# Mutating a nanobody against a DUF433 protein

The target is a bacterial DUF433 domain-containing protein.

Target sequence: MSTVLGHIEITPGVAGGKPRIAGHRITVQNVVIWHERLGLTADEIATEYGLSLADVYAALTYYYDHRDEIDQSIRADEAFAAEMRNRTQSILKAKLGG

Starting nanobody, numbered sequentially along the chain: DVQLVESGGGLVQPGGSLRLSCAASGFTFSSYVMGWFRQAPGKEREFIGAISEGGDLTFYAVSEWGRFTISRDNSKNTLYLQMNSLRPEDTAVYYCAAKRLTGGPGRGGYEYWGQGTLVTVSS

Co-folded model of the target and the binder:
């Protein structure tokens, strides 16, 4: 599926089916985290990842129209990453006797 | 008075590792997004990466390519930069900086800056 004037694509099996910038592996939620939670400007994001400003603003536009979906995806990824980190630490401590 | 004081810089051989610290005082550390920057002689200051107020989200400039890890300990008001696989081009003065997100997303610049700590990567 393509939306926001073709800047945003949703493709099953690509980036876990998450909304992404067309032609890039950068997801809408990546842009949201960087812009909303880390305070990078659209120009900074565009420069660092070789995106157009239109790509970045399209990702933010998509987000503001789909806040619940994207916020939930961010929370789920944070929870998964924390679980995997804890499992790895527990396995290492058990193997080292400690 | 707001202070950010970097430490842990020094001379290190190529391929080595170094951990920088940034001690914060005079403000509510846990309410600020923190960033690391560096400046090599004769070059513009370069953004390295940033970490969210709670420490759970990070951004890294593509040029560092996974060699650096930013972390923070809000109970000690301290920001960290773990640098691995160091190269001579990493030679620079490293700065920490603080940004408060106010008034909306993506707004504002870093308002507090440390004085920097020198990292020299050389044989």
């Amino acid at each position: 599926m393509s939306t926001v004037l073709g800047h945003i694509e949703i493709t099953p099996g690509v980036a876990g089916g998450k909304p992404r910038i067309a032609g890039h592996r950068i997801t809408v939620q990546n842009v949201v985290i960087w812009h909303e939670r880390l305070g990078l400007t659209a120009d900074e994001i565009a420069t660092e990842y070789g995106l157009s400003l239109a790509d970045v603003y399209a990702a933010l536009t998509y987000y503001y129209d789909h806040r619940d979906e994207i916020d939930q995806s961010i929370r789920a990824d944070e929870a998964f990453a924390a679980e995997m980190r804890n499992r790895t630490q527990s396995i290492l401590k058990a193997k080292l006797g400690g | 008075d707001v202070q950010l004081v970097e430490s842990g810089g020094g001379l290190v051989q190529p391929g080595g590792s170094l951990r920088l610290s940034c001690a914060a005082s005079g403000f509510t550390f846990s309410s600020y997004v923190m960033g690391w920057f560096r400046q090599a002689p004769g070059k513009e200051r370069e953004f390295i990466g940033a970490i969210s107020e709670g420490g759970d989200l990070t951004f890294y400039a593509v040029s560092e390519w996974g060699r650096f890890t930013i972390s923070r300990d809000n109970s000690k008001n301290t920001l960290y930069l773990q640098m691995n696989s160091l190269r001579p081009e990493d030679t620079a003065v490293y700065y920490c900086a603080a940004k408060r997100l106010t008034g909306g997303p993506g707004r504002g610049g870093y308002e507090y800056w440390g004085q920097g700590t020198l990292v020299t990567v050389s044989s």

All structures, and all verdicts on whether binding rises, falls or holds, are computed rather than measured.

## The loops around target R37 and L38

Problem: Is predicted binding preserved, improved, or reduced following the binder mutations T58V and L101K?

Solution: Reduced, so the starting design remains the incumbent. In CDR2, T58 only grazes target W34 and L38, while L101 in CDR3 rests against target R37 and L38. A lysine beside that arginine may be repelled, but the variant cannot be placed reliably, and either mutation could be responsible.

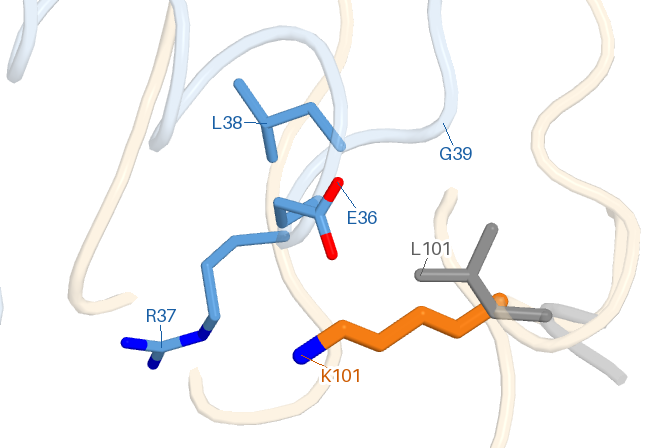
L101K overlaid on the earlier pose, with the old side chain gray, the new one orange and target E36, R37, L38 and G39 blue. Throughout, dashed lines are the polar contacts of just the one model drawn; the text counts only contacts that most of the models share.

Problem: Would the binder be expected to bind better or worse after L101D and P105R?

Solution: Worse, apparently. Both mutations put charges where nonpolar side chains meet the target, L101 at target R37 and L38, and P105 at target H35. The new contacts are uncertain, but setbacks with both charges at binder position 101 suggest that it prefers a hydrophobic residue.

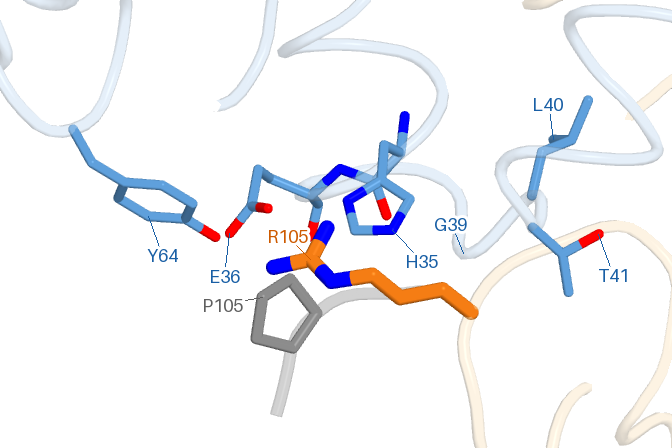
P105R overlaid on the earlier pose, near target H35, E36 and Y64.

Problem: Say whether V33Y with G106Y hurts or helps modelled binding.

Solution: Hurts. V33 in CDR1 sits against target L38, and G106 in CDR3 skims target G39, L40 and T41. No dependable pose emerges, possibly because one or both sites lack room for a ring.

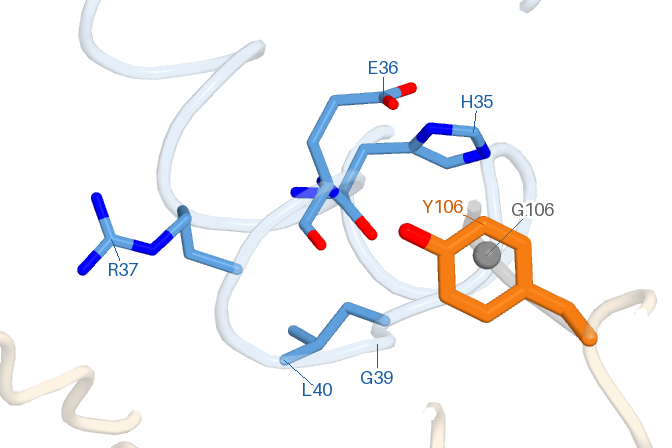
G106Y on the earlier pose, beside target H35, G39 and L40.

Problem: Answer with up, down, or flat: how does the V33L and D56Q variant affect predicted binding?

Solution: Down. It enlarges the side chain touching target L38 and removes the charge that lets binder D56 form a salt bridge with target R37. Without a trustworthy structure or single mutations, the effects cannot be separated.

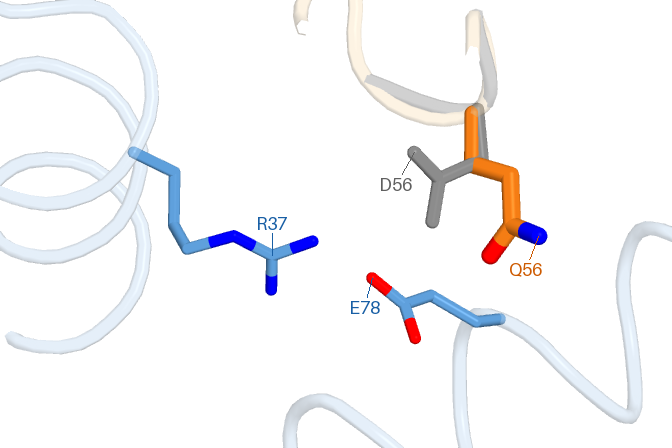
D56Q on the earlier pose, with target R37 and E78.

Problem: Is the D56S variant expected to keep, gain or lose binding?

Solution: Likely to gain binding, and it becomes the incumbent. Binder D56 pairs with target R37 but also lies near the negative charge of target E78. Serine gives up the salt bridge and instead touches E78 and hydrogen bonds to it. Replacing repulsion with a small hydrogen-bond donor seems worth that price. Glutamine also removes the charge, but it is longer and comes paired with V33L.

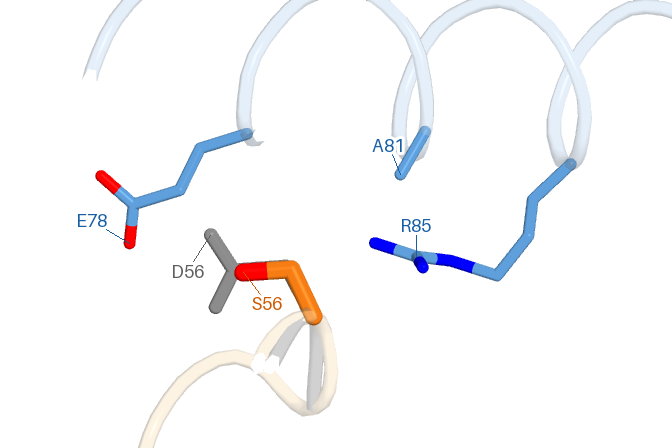
D56S with the old binder laid onto the new pose, near target E78, A81 and R85.

## CDR2, CDR3 and the target's helices

Problem: Is computed binding preserved, improved, or reduced following G108S?

Solution: Improved, and the mutation is carried forward. Neither glycine nor serine makes a lasting target contact at this CDR3 position, so the contacts do not explain the gain.

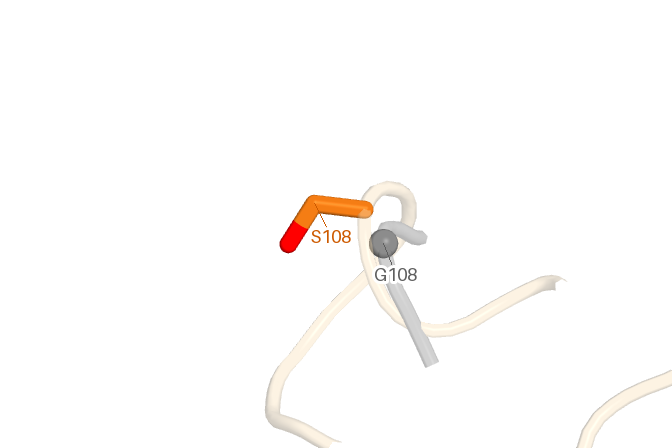
G108S, with no target residue near enough to draw.

Problem: Would predicted binding be better or worse after F59W and L101Y?

Solution: Much worse. F59 in CDR2 nestles among target W34, L40, E48 and Y49, while binder L101 covers target R37 and L38. Enlarging both may spoil a close fit, although the variant's placement is too uncertain to show it.

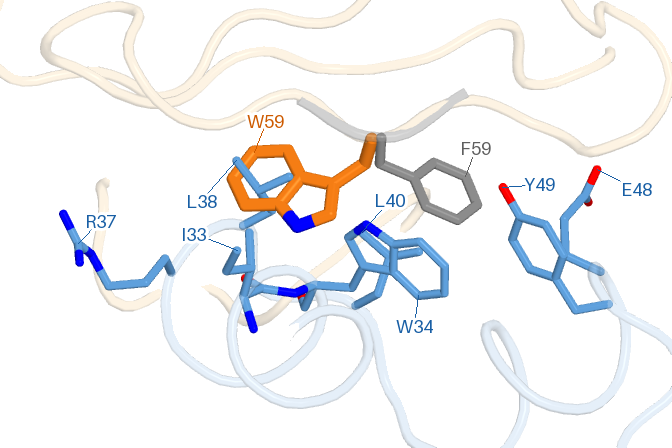
F59W on the earlier pose, among target W34, L40, E48 and Y49.

Problem: Say whether F59W with K99F is predicted to hurt or help binding.

Solution: Hurts, severely. Besides enlarging binder F59, this replaces K99 in CDR3, which touches target G39 and hydrogen bonds to its backbone. The new arrangement is unresolved, but a phenylalanine side chain cannot donate that bond.

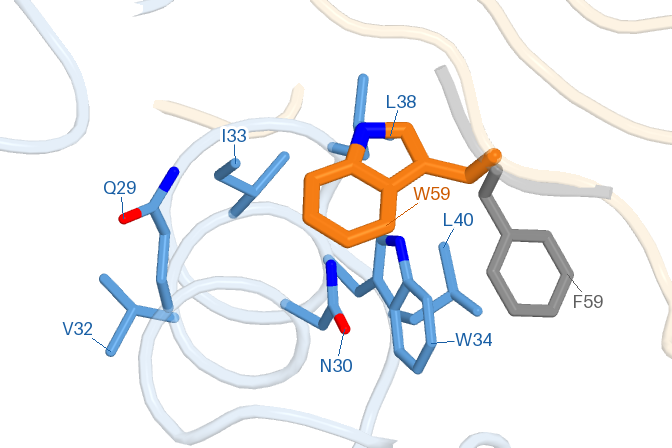
F59W overlaid on the earlier pose, with target I33, W34, L38 and L40.

Problem: Up, down, or flat: where does modelled binding go with L57F and R107Y?

Solution: Up, and both join the incumbent. In CDR2, L57 touches target I33, R37 and E78, whereas F57 touches I33, I74 and E78, reaching a second hydrophobic side chain. In CDR3, Y107 loses arginine's salt bridges to target E44 and E48, but hydrogen bonds to E48 and keeps the packing and backbone hydrogen bond with E44. Those salt bridges appear dispensable, though either mutation could supply the gain.

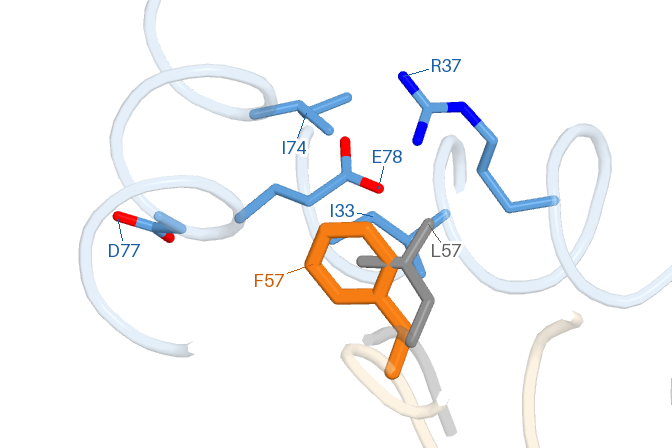
L57F beside target I33, R37, I74 and E78.

Problem: Should we expect the F59T and K99S variant to keep, gain or lose binding?

Solution: Likely to lose a great deal. No reliable complex is predicted. Threonine probably cannot cover target W34, L40, E48 and Y49 as the ring does, and serine may be too short to reach target G39.

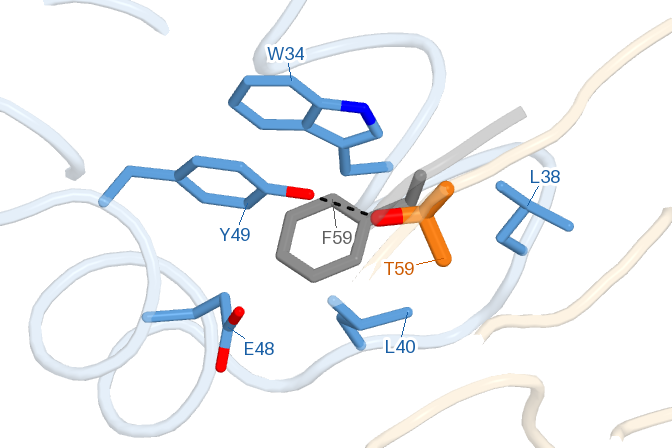
F59T facing target W34, L40, E48 and Y49.

## The edge at target E44 and E48

Problem: Is predicted binding preserved, improved, or reduced following S52K and Y107H?

Solution: Greatly reduced. S52 in CDR2 lies at the fringe of target R37 and L38, where a long, positive lysine could be crowded or repelled. Histidine may also disturb the bonds of binder Y107 to target E44 and E48. There is no credible pose to decide between these readings.

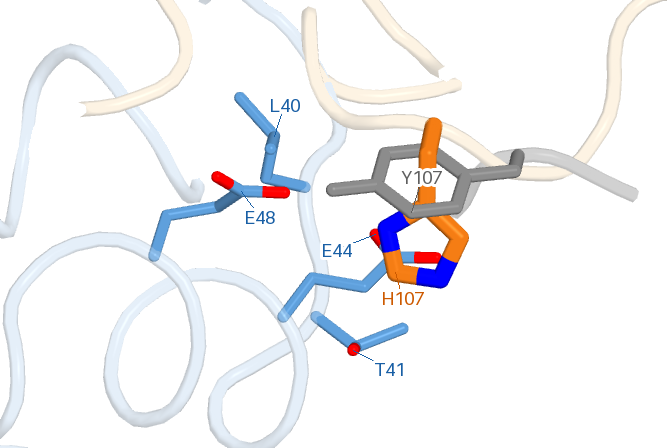
Y107H on the earlier pose, near target L40, T41, E44 and E48.

Problem: Would the binder be expected to bind better or worse after I51V and Y107H?

Solution: Neither, it should be similar, and the incumbent stays. Binder residue 51 only brushes target L38 in either form. H107 loses the hydrogen bond to target E48 but retains the backbone bond and packing with target E44, while binder F57 gains contact with target R37. Histidine is tolerated here, which points toward S52K as the trouble in the previous variant.

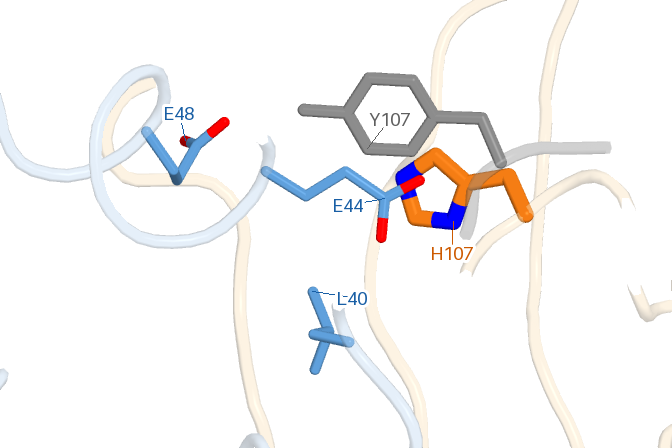
Y107H beside target L40, E44 and E48.

Problem: Say whether G104E with Y107I hurts or helps computed binding.

Solution: Helps, and both are kept. Binder position 104 has no persistent target contact before or after. I107 drops the hydrogen bond to target E48 yet holds target E44 through packing and the backbone bond, and binder framework residue F47 now meets target L40. A polar side chain at 107 thus seems unnecessary, though neither mutation can be credited alone.

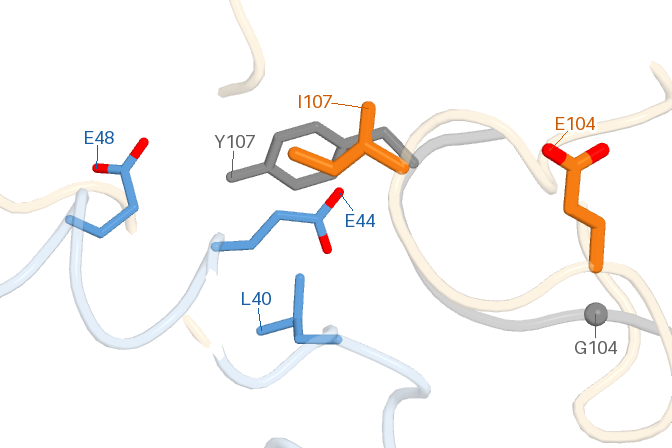
Y107I and G104E, with target L40, E44 and E48.

Problem: Answer with up, down, or flat: how do S56D and I107Y affect predicted binding?

Solution: Down. Binder S56 makes only light contact with target E78 in the incumbent, and aspartate puts a like charge back beside it. Y107 keeps the contacts with target E44, adding packing against target L40 and a hydrogen bond to target E48. More contacts therefore need not mean a better design. Renewed repulsion would fit the D56S result, but it is not isolated here.

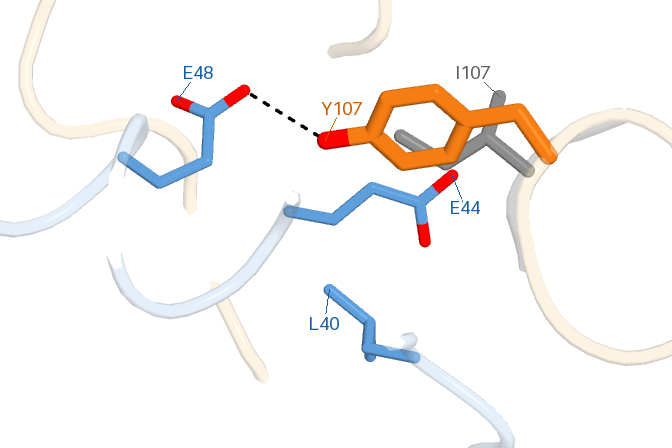
I107Y near target L40, E44 and E48.

## The surface around target G39 and L40

Problem: Is F59W on its own expected to keep, gain or lose binding?

Solution: Likely to lose binding. Tryptophan still lies against target W34, L40 and E48, but hydrogen bonds to target Y49 instead of packing against it. Although binder V62 gains contact with target E48, binder V33 leaves target L38, Y60 loses its backbone hydrogen bond to target Y49, and K99 loses its bond to target G39. The larger ring seems to unseat its neighbours.

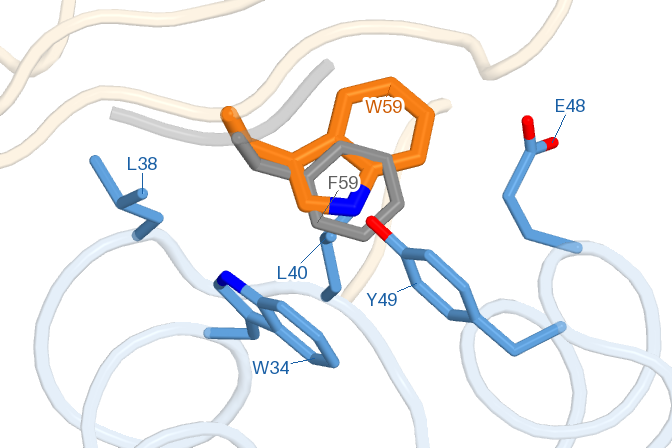
F59W among target W34, L38, L40, E48 and Y49.

Problem: Is modelled binding preserved, improved, or reduced following V33Y and G106T?

Solution: Sharply reduced. In the incumbent, V33 touches target L38 and G106 shares a backbone-to-backbone hydrogen bond with target G39. The variant has no convincing pose. Tyrosine may crowd the first site, or branched threonine may disfavor the loop shape needed at the second.

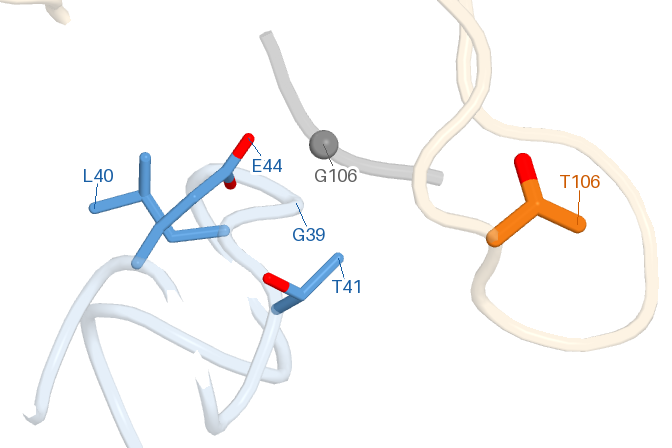
G106T on the earlier pose, beside target G39, L40, T41 and E44.

## The whole interface

The best design carries D56S, L57F, G104E, R107I and G108S. It is predicted to bind far better than the starting nanobody, with moderate confidence in the modelled interface.

Final sequence: DVQLVESGGGLVQPGGSLRLSCAASGFTFSSYVMGWFRQAPGKEREFIGAISEGGSFTFYAVSEWGRFTISRDNSKNTLYLQMNSLRPEDTAVYYCAAKRLTGEPGISGYEYWGQGTLVTVSS

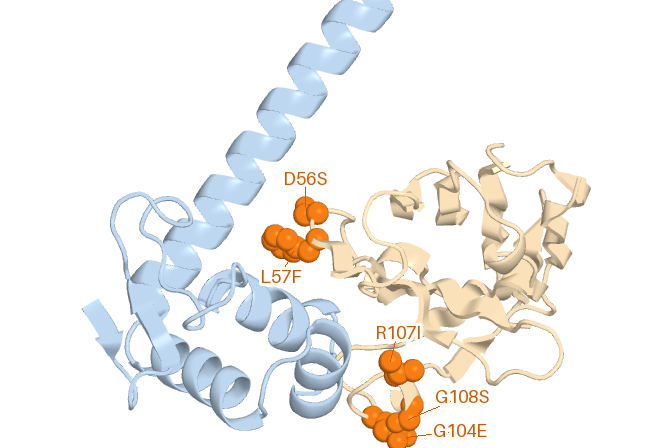
The final complex, with the target pale blue, the binder pale orange and side chains that differ from the start as orange spheres.

The predictions favor hydrophobic side chains of fitting size: binder F59 against target W34, L40, E48 and Y49, and binder F57 against target I33, R37, I74 and E78. Around them, binder V33 and L101 cover target L38, while framework F47 and V62 meet target L40 and Y49, respectively. Hydrogen bonds involving backbone atoms tie binder K99 and G106 to target G39, Y60 to target Y49, and I107 to target E44.

They also favor a small, neutral residue at binder position 56, and accept isoleucine at 107 despite the acidic target residues nearby. Binder S108 and E104 are retained without a contact to explain them. The clearest things to avoid are aspartate beside target E78 and tryptophan at binder position 59. Paired mutations argue more tentatively against adding bulk at binder positions 33, 52 and 106, shrinking F59, or replacing K99 or L101.